The target is a BON domain-containing protein from Burkholderiaceae.

Target sequence: MSIRALKVCVGTLVLATTFGVWAQGGGEPISPEAASALVASKAKDKQLASDVTAAVTGAGVNGSKLKVRTYHGVVTLKGSVPSADQVQAASTAAANVQGVTAVKNKLSVRK

Starting binder: SLEEIIDMLMDALLDVDDEDLAEYFRDKLFILYYEAERNPSEGERKRIVRRLKKLLKRMMKKLGKKDPNIAKAIKKAMRILNS

All structures and outcomes here are computed, and none has been confirmed by experiment.

## Trial 1

Binder Asp11, in helix 1, has no steady target contact. Is p.Asp11Leu predicted to hold the target more firmly than the starting design does?

Result: Yes, far more firmly, and this becomes the parent, the best design so far. The pose shifts and Leu11 packs against target Tyr71 and Val74. This greasy strand surface probably suits leucine better than a carboxylate.

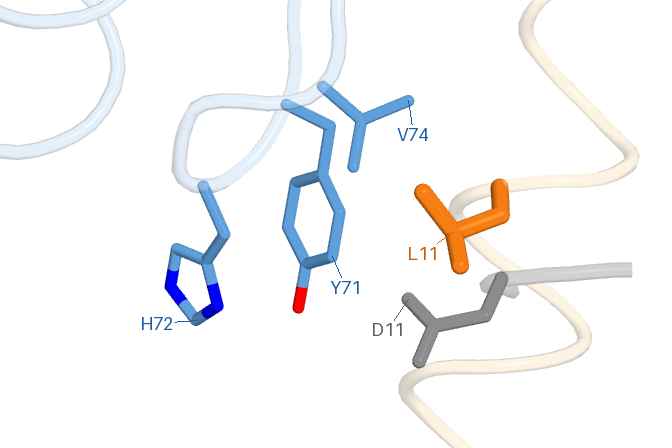
p.Asp11Leu beside target Tyr71 and Val74, with the old side chain gray, the new orange and target residues blue. Each close-up shows one of several predicted models, with close polar atoms joined by dashes; some don't hold up in repeat predictions, and the text doesn't count them.

## Trial 2

Binder Asp15 hydrogen-bonds to target Lys78 through the backbone and pairs with Lys104 and Lys106; Phe30, in helix 2, lies against target Ala37, Leu38 and Ser41. What do p.Asp15Glu and p.Phe30Tyr do to predicted affinity?

Result: They raise it, and both are kept. Glu15 retains only the backbone bond and Tyr30 packs as before, so the contacts leave the gain unexplained.

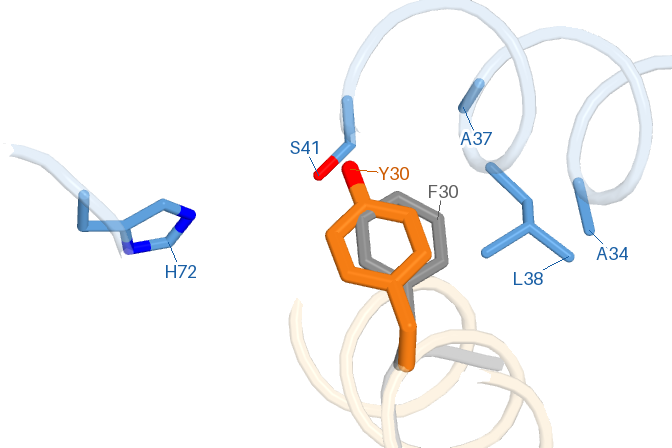
p.Phe30Tyr beside target Ala37, Leu38 and Ser41.

## Trial 3

Binder Met10 and Leu14 pack on the target's Tyr71 strand, Val16 grazes its Arg69 and Lys78, and Tyr30 meets its helix. With p.Met10Lys, p.Leu14Asp, p.Val16Lys and p.Tyr30Val, how would the binder fare?

Result: Likely far worse than the parent, with no reliable pose. Charging hydrophobic contact positions and removing a ring may both contribute.

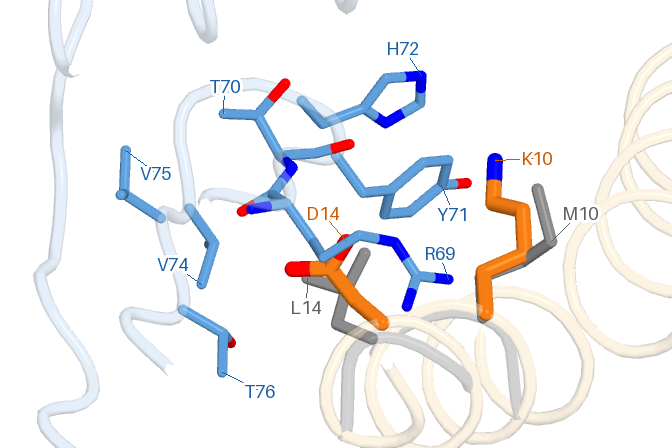
p.Leu14Asp and p.Met10Lys overlaid on the parent's pose, near target Arg69, Thr70 and Tyr71.

## Trial 4

Binder Leu14 contacts target Arg69, Thr70, Tyr71 and Thr76, loop residue Val16 sits at the edge, and Ile31 meets target Ile30, Ala34 and Leu38. Do p.Leu14Tyr, p.Val16Ala and p.Ile31Tyr give firmer predicted binding?

Result: Yes, and all carry forward. Tyr14 adds a hydrogen bond to the target's Thr70 backbone, Tyr31 keeps isoleucine's partners, and Ala16 stays peripheral. Tyrosine's ability to both pack and bond may help, though no mutation is isolated.

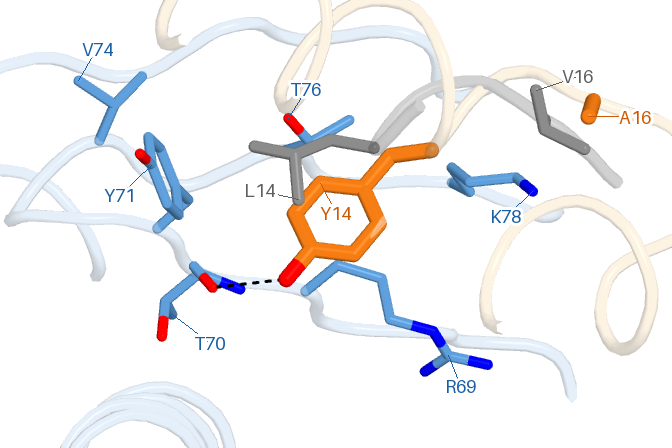
p.Leu14Tyr and p.Val16Ala near target Thr70, Tyr71 and Lys78.

## Trial 5

Binder Arg38, in a loop, makes no lasting contact. How does p.Arg38Tyr affect predicted affinity?

Result: It reduces it sharply. Tyr38 packs on target Glu33, Ala34 and Ala37, but the pose shifts and binder Glu23 loses its salt bridge to target Lys42. The rearrangement may cost more than the ring gains.

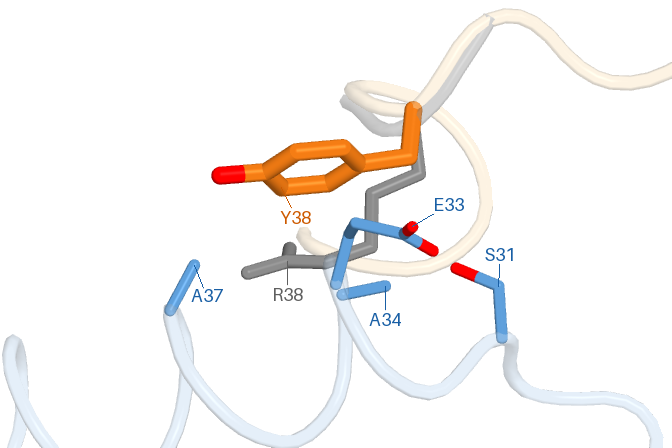
p.Arg38Tyr near target Glu33, Ala34 and Ala37, with the old binder overlaid on the new pose.

## Trial 6

In binder helix 2, Glu23 pairs with target Lys42, Tyr33 touches target His72, and Tyr34 meets target Ala34 and Ala37. How would a binder carrying p.Glu23Gln, p.Tyr33Pro and p.Tyr34Trp compare?

Result: Likely far worse; its placement is uncertain. Proline may disrupt the helix, though the lost charge or bulkier ring could also matter.

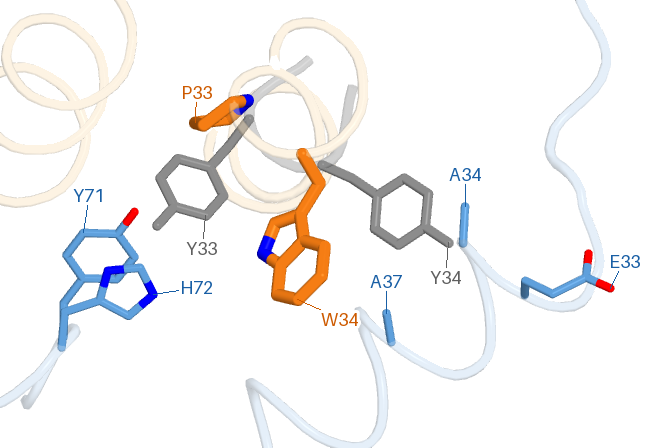
p.Tyr34Trp and p.Tyr33Pro overlaid on the parent's pose, near target Ala37 and His72.

## Trial 7

Binder Ala22, Glu35 and Arg38 lack steady contacts, while Tyr33 rests on target His72. Is the target predicted to be held more firmly with p.Ala22Val, p.Tyr33Arg, p.Glu35Ser and p.Arg38Tyr?

Result: Yes, and this is the new parent. In a shifted pose, Val22 packs on target Arg69 and Tyr38 on target Glu33, Ala34 and Ala37; Arg33 and Ser35 only brush the target. Since Tyr38 alone hurt, the accompanying mutations apparently accommodate or outweigh it.

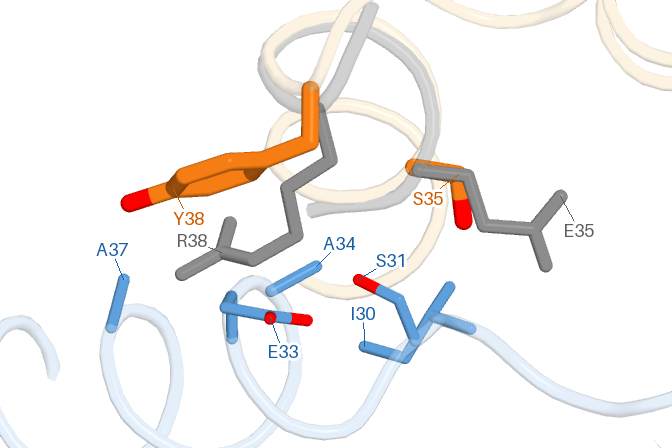
p.Arg38Tyr and p.Glu35Ser near target Ile30, Glu33 and Ala37, with the old binder overlaid on the new pose.

## Trial 8

Binder Tyr31 lies against target Ile30, and Arg33 skims target Tyr71 and His72. What happens to predicted affinity with p.Tyr31Glu and p.Arg33Met?

Result: It falls steeply. Glu31 loses contact, Met33 stays marginal, and binder Tyr34 no longer bonds to target His72. Glutamate is probably a poor partner for isoleucine.

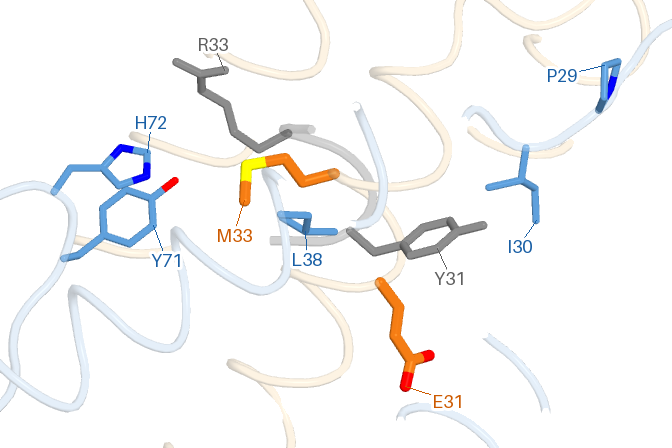
p.Tyr31Glu and p.Arg33Met near target Ile30, Tyr71 and His72.

## Trial 9

Binder Asp27 forms a salt bridge with target Lys42; Arg33 and Ser35 are peripheral. Were the binder to carry p.Asp27Asn, p.Arg33Lys and p.Ser35Ala, how would it do?

Result: Likely worse. Lys33 packs on target His72 and Ala35 remains marginal. Asn27 offers target Lys42 only a hydrogen bond, and binder Arg26 now lies near that lysine, suggesting a poorer charge balance.

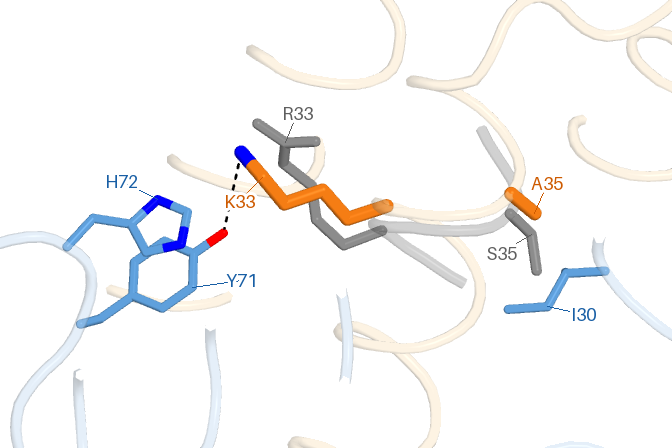
p.Arg33Lys and p.Ser35Ala near target Ile30 and His72.

## Trial 10

Binder Glu19, in helix 2, packs on target Lys67 and pairs with Arg69. Binder Ser35 grazes the target, and Leu55 in helix 3 has no steady contact. Do p.Glu19Asp, p.Ser35Ala and p.Leu55Val tighten predicted binding?

Result: No, it is much weaker. Asp19 loses its partners, perhaps being too short, although binder Asp18 takes up target Arg69. Contacts at the other mutated positions are unchanged.

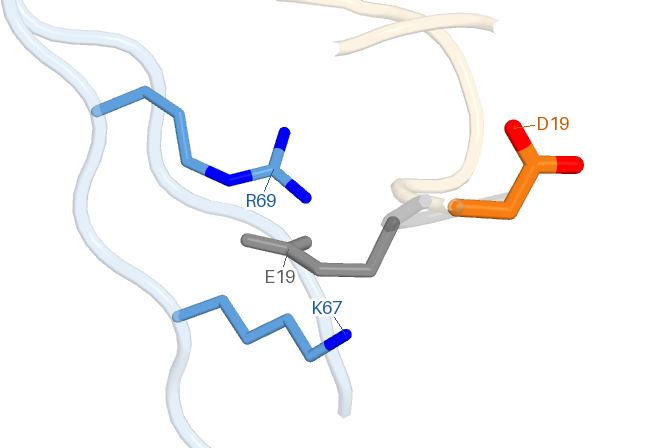
p.Glu19Asp near target Lys67 and Arg69.

## Trial 11

Binder Glu19 reaches target Lys67 and Arg69, while binder Lys72, in helix 4, makes no steady contact. What do p.Glu19Asp and p.Lys72Arg do to predicted affinity?

Result: They lower it greatly. Neither new residue engages the target, and backbone bonds from binder Tyr14 and Ala16 to target Arg69 disappear. Suspicion falls on the recurring Asp19.

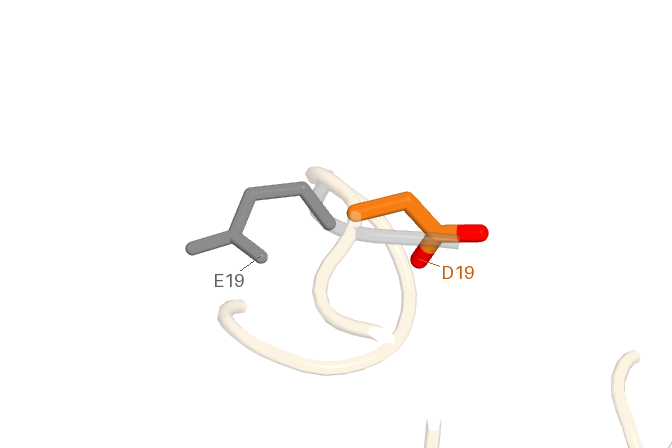
p.Glu19Asp, with the old binder overlaid on the new pose.

## Trial 12

The parent's Glu19 still meets target Lys67 and Arg69. How would p.Glu19Asp fare alone?

Result: Likely far worse. Asp19 again loses contact, and binder Asp18 pairing with target Arg69 does not compensate. With charge unchanged, glutamate's extra methylene seems to supply necessary reach.

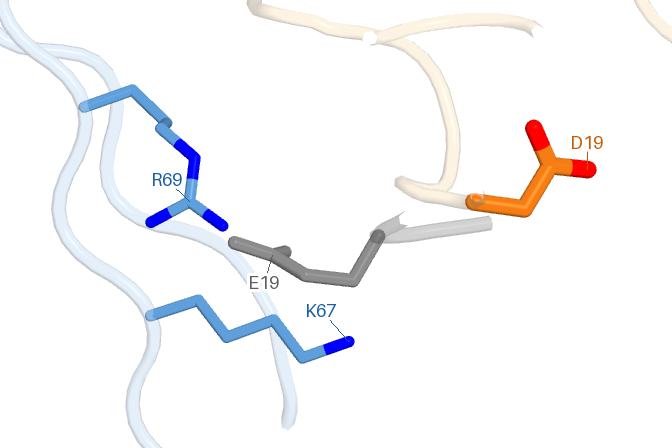
p.Glu19Asp alongside target Lys67 and Arg69.

## Trial 13

Binder Met10 and Tyr14 cover target Tyr71, and Glu19 pairs with target Arg69. Is binding predicted to be firmer with p.Met10Arg, p.Tyr14Lys and p.Glu19Ser?

Result: No, far weaker, and no dependable complex emerges. Adding positive charge and removing an acid probably suits this basic face poorly.

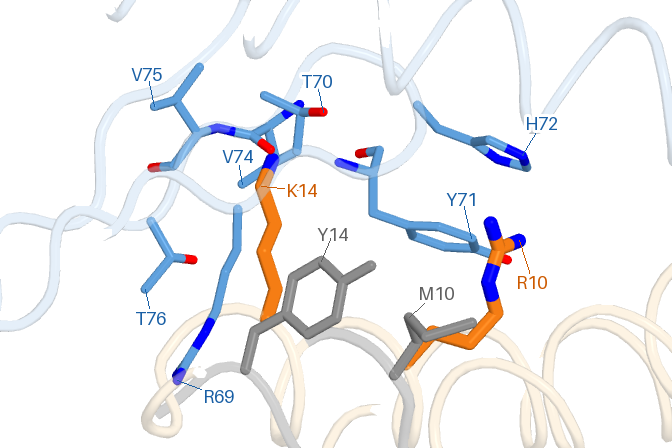
p.Tyr14Lys and p.Met10Arg overlaid on the parent's pose, near target Arg69 and Tyr71.

## Trial 14

Binder Met10 touches target Tyr71, Glu15 and Glu19 pair with target Lys104 and Arg69 respectively, and Tyr38 lies on the target helix. How does predicted affinity respond to p.Met10Lys, p.Glu15Gln, p.Glu19Trp and p.Tyr38Val?

Result: It drops heavily, and the pose is unresolved. Losing acids and packing groups together is a plausible cause.

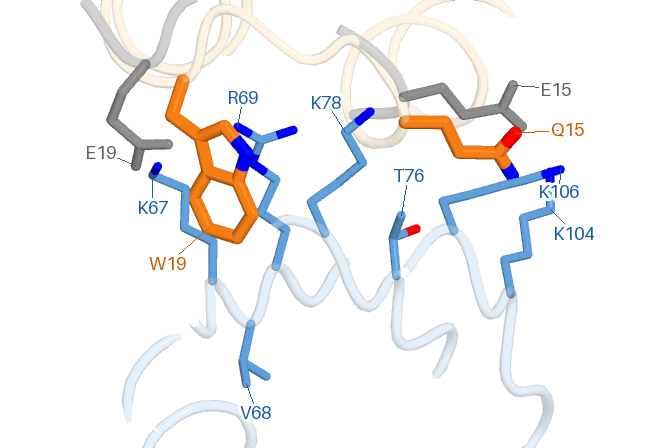
p.Glu19Trp and p.Glu15Gln overlaid on the parent's pose, near target Arg69, Lys78 and Lys104.

## Trial 15

Binder Glu44, in helix 3, has no stable target contact. How would a binder with p.Glu44Ser compare?

Result: Likely on par with the parent, which is retained. Ser44 is equally uninvolved, so this position probably matters little to the interface.

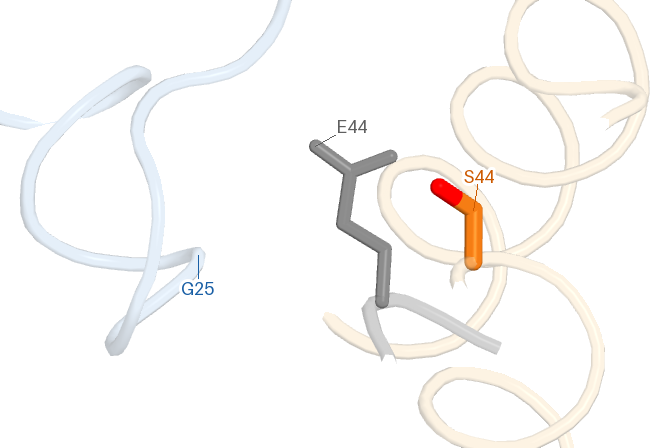
p.Glu44Ser with target Gly25.

## Trial 16

Binder Asp7 hydrogen-bonds to target Tyr71, Met10 packs on that ring, and Val22 touches target Arg69. Do p.Asp7Gln, p.Met10Trp and p.Val22Tyr strengthen the predicted hold?

Result: No, they weaken it greatly, leaving no trustworthy pose. The larger side chains may crowd the interface, but their effects cannot be separated.

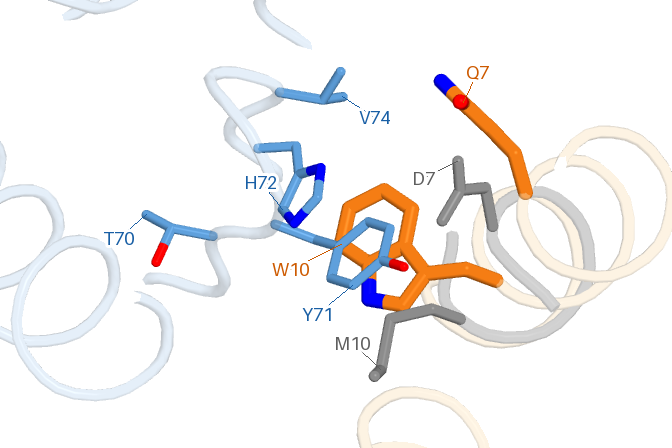
p.Met10Trp and p.Asp7Gln near target Tyr71, His72 and Val74.

## What the predictions favor

The best design comes from trial 7, includes the mutations of trials 1, 2 and 4, and is predicted to bind far better than the start.

Final binder: SLEEIIDMLMLALYEADDEDLVEYFRDKLYYLRYSAEYNPSEGERKRIVRRLKKLLKRMMKKLGKKDPNIAKAIKKAMRILNS

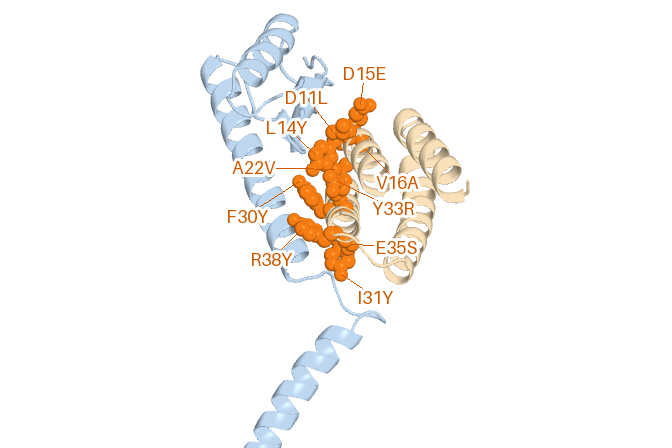
The final complex, target pale blue and binder pale orange, with side chains changed from the start as orange spheres.

The predictions favor hydrophobic cover around target Tyr71 and Val74 from binder Met10, Tyr14 and especially Leu11, with Asp7 supplying a hydrogen bond. They favor acids facing the target's basic residues: binder Glu15 to Lys104, Asp17 to Lys78, Asp27 to Lys42, and Glu19, with its full length, to Arg69. Binder tyrosines 30, 31, 34 and 38 line the target's helix and nearby Ile30, although Tyr38 appears only in a combination that improves the design and hurts alone.

The clearest thing to avoid is shortening binder Glu19. Combined mutations also argue, less directly, against charges at binder positions 10, 14 and 31, neutralizing the interface acids, and proline in helix 2.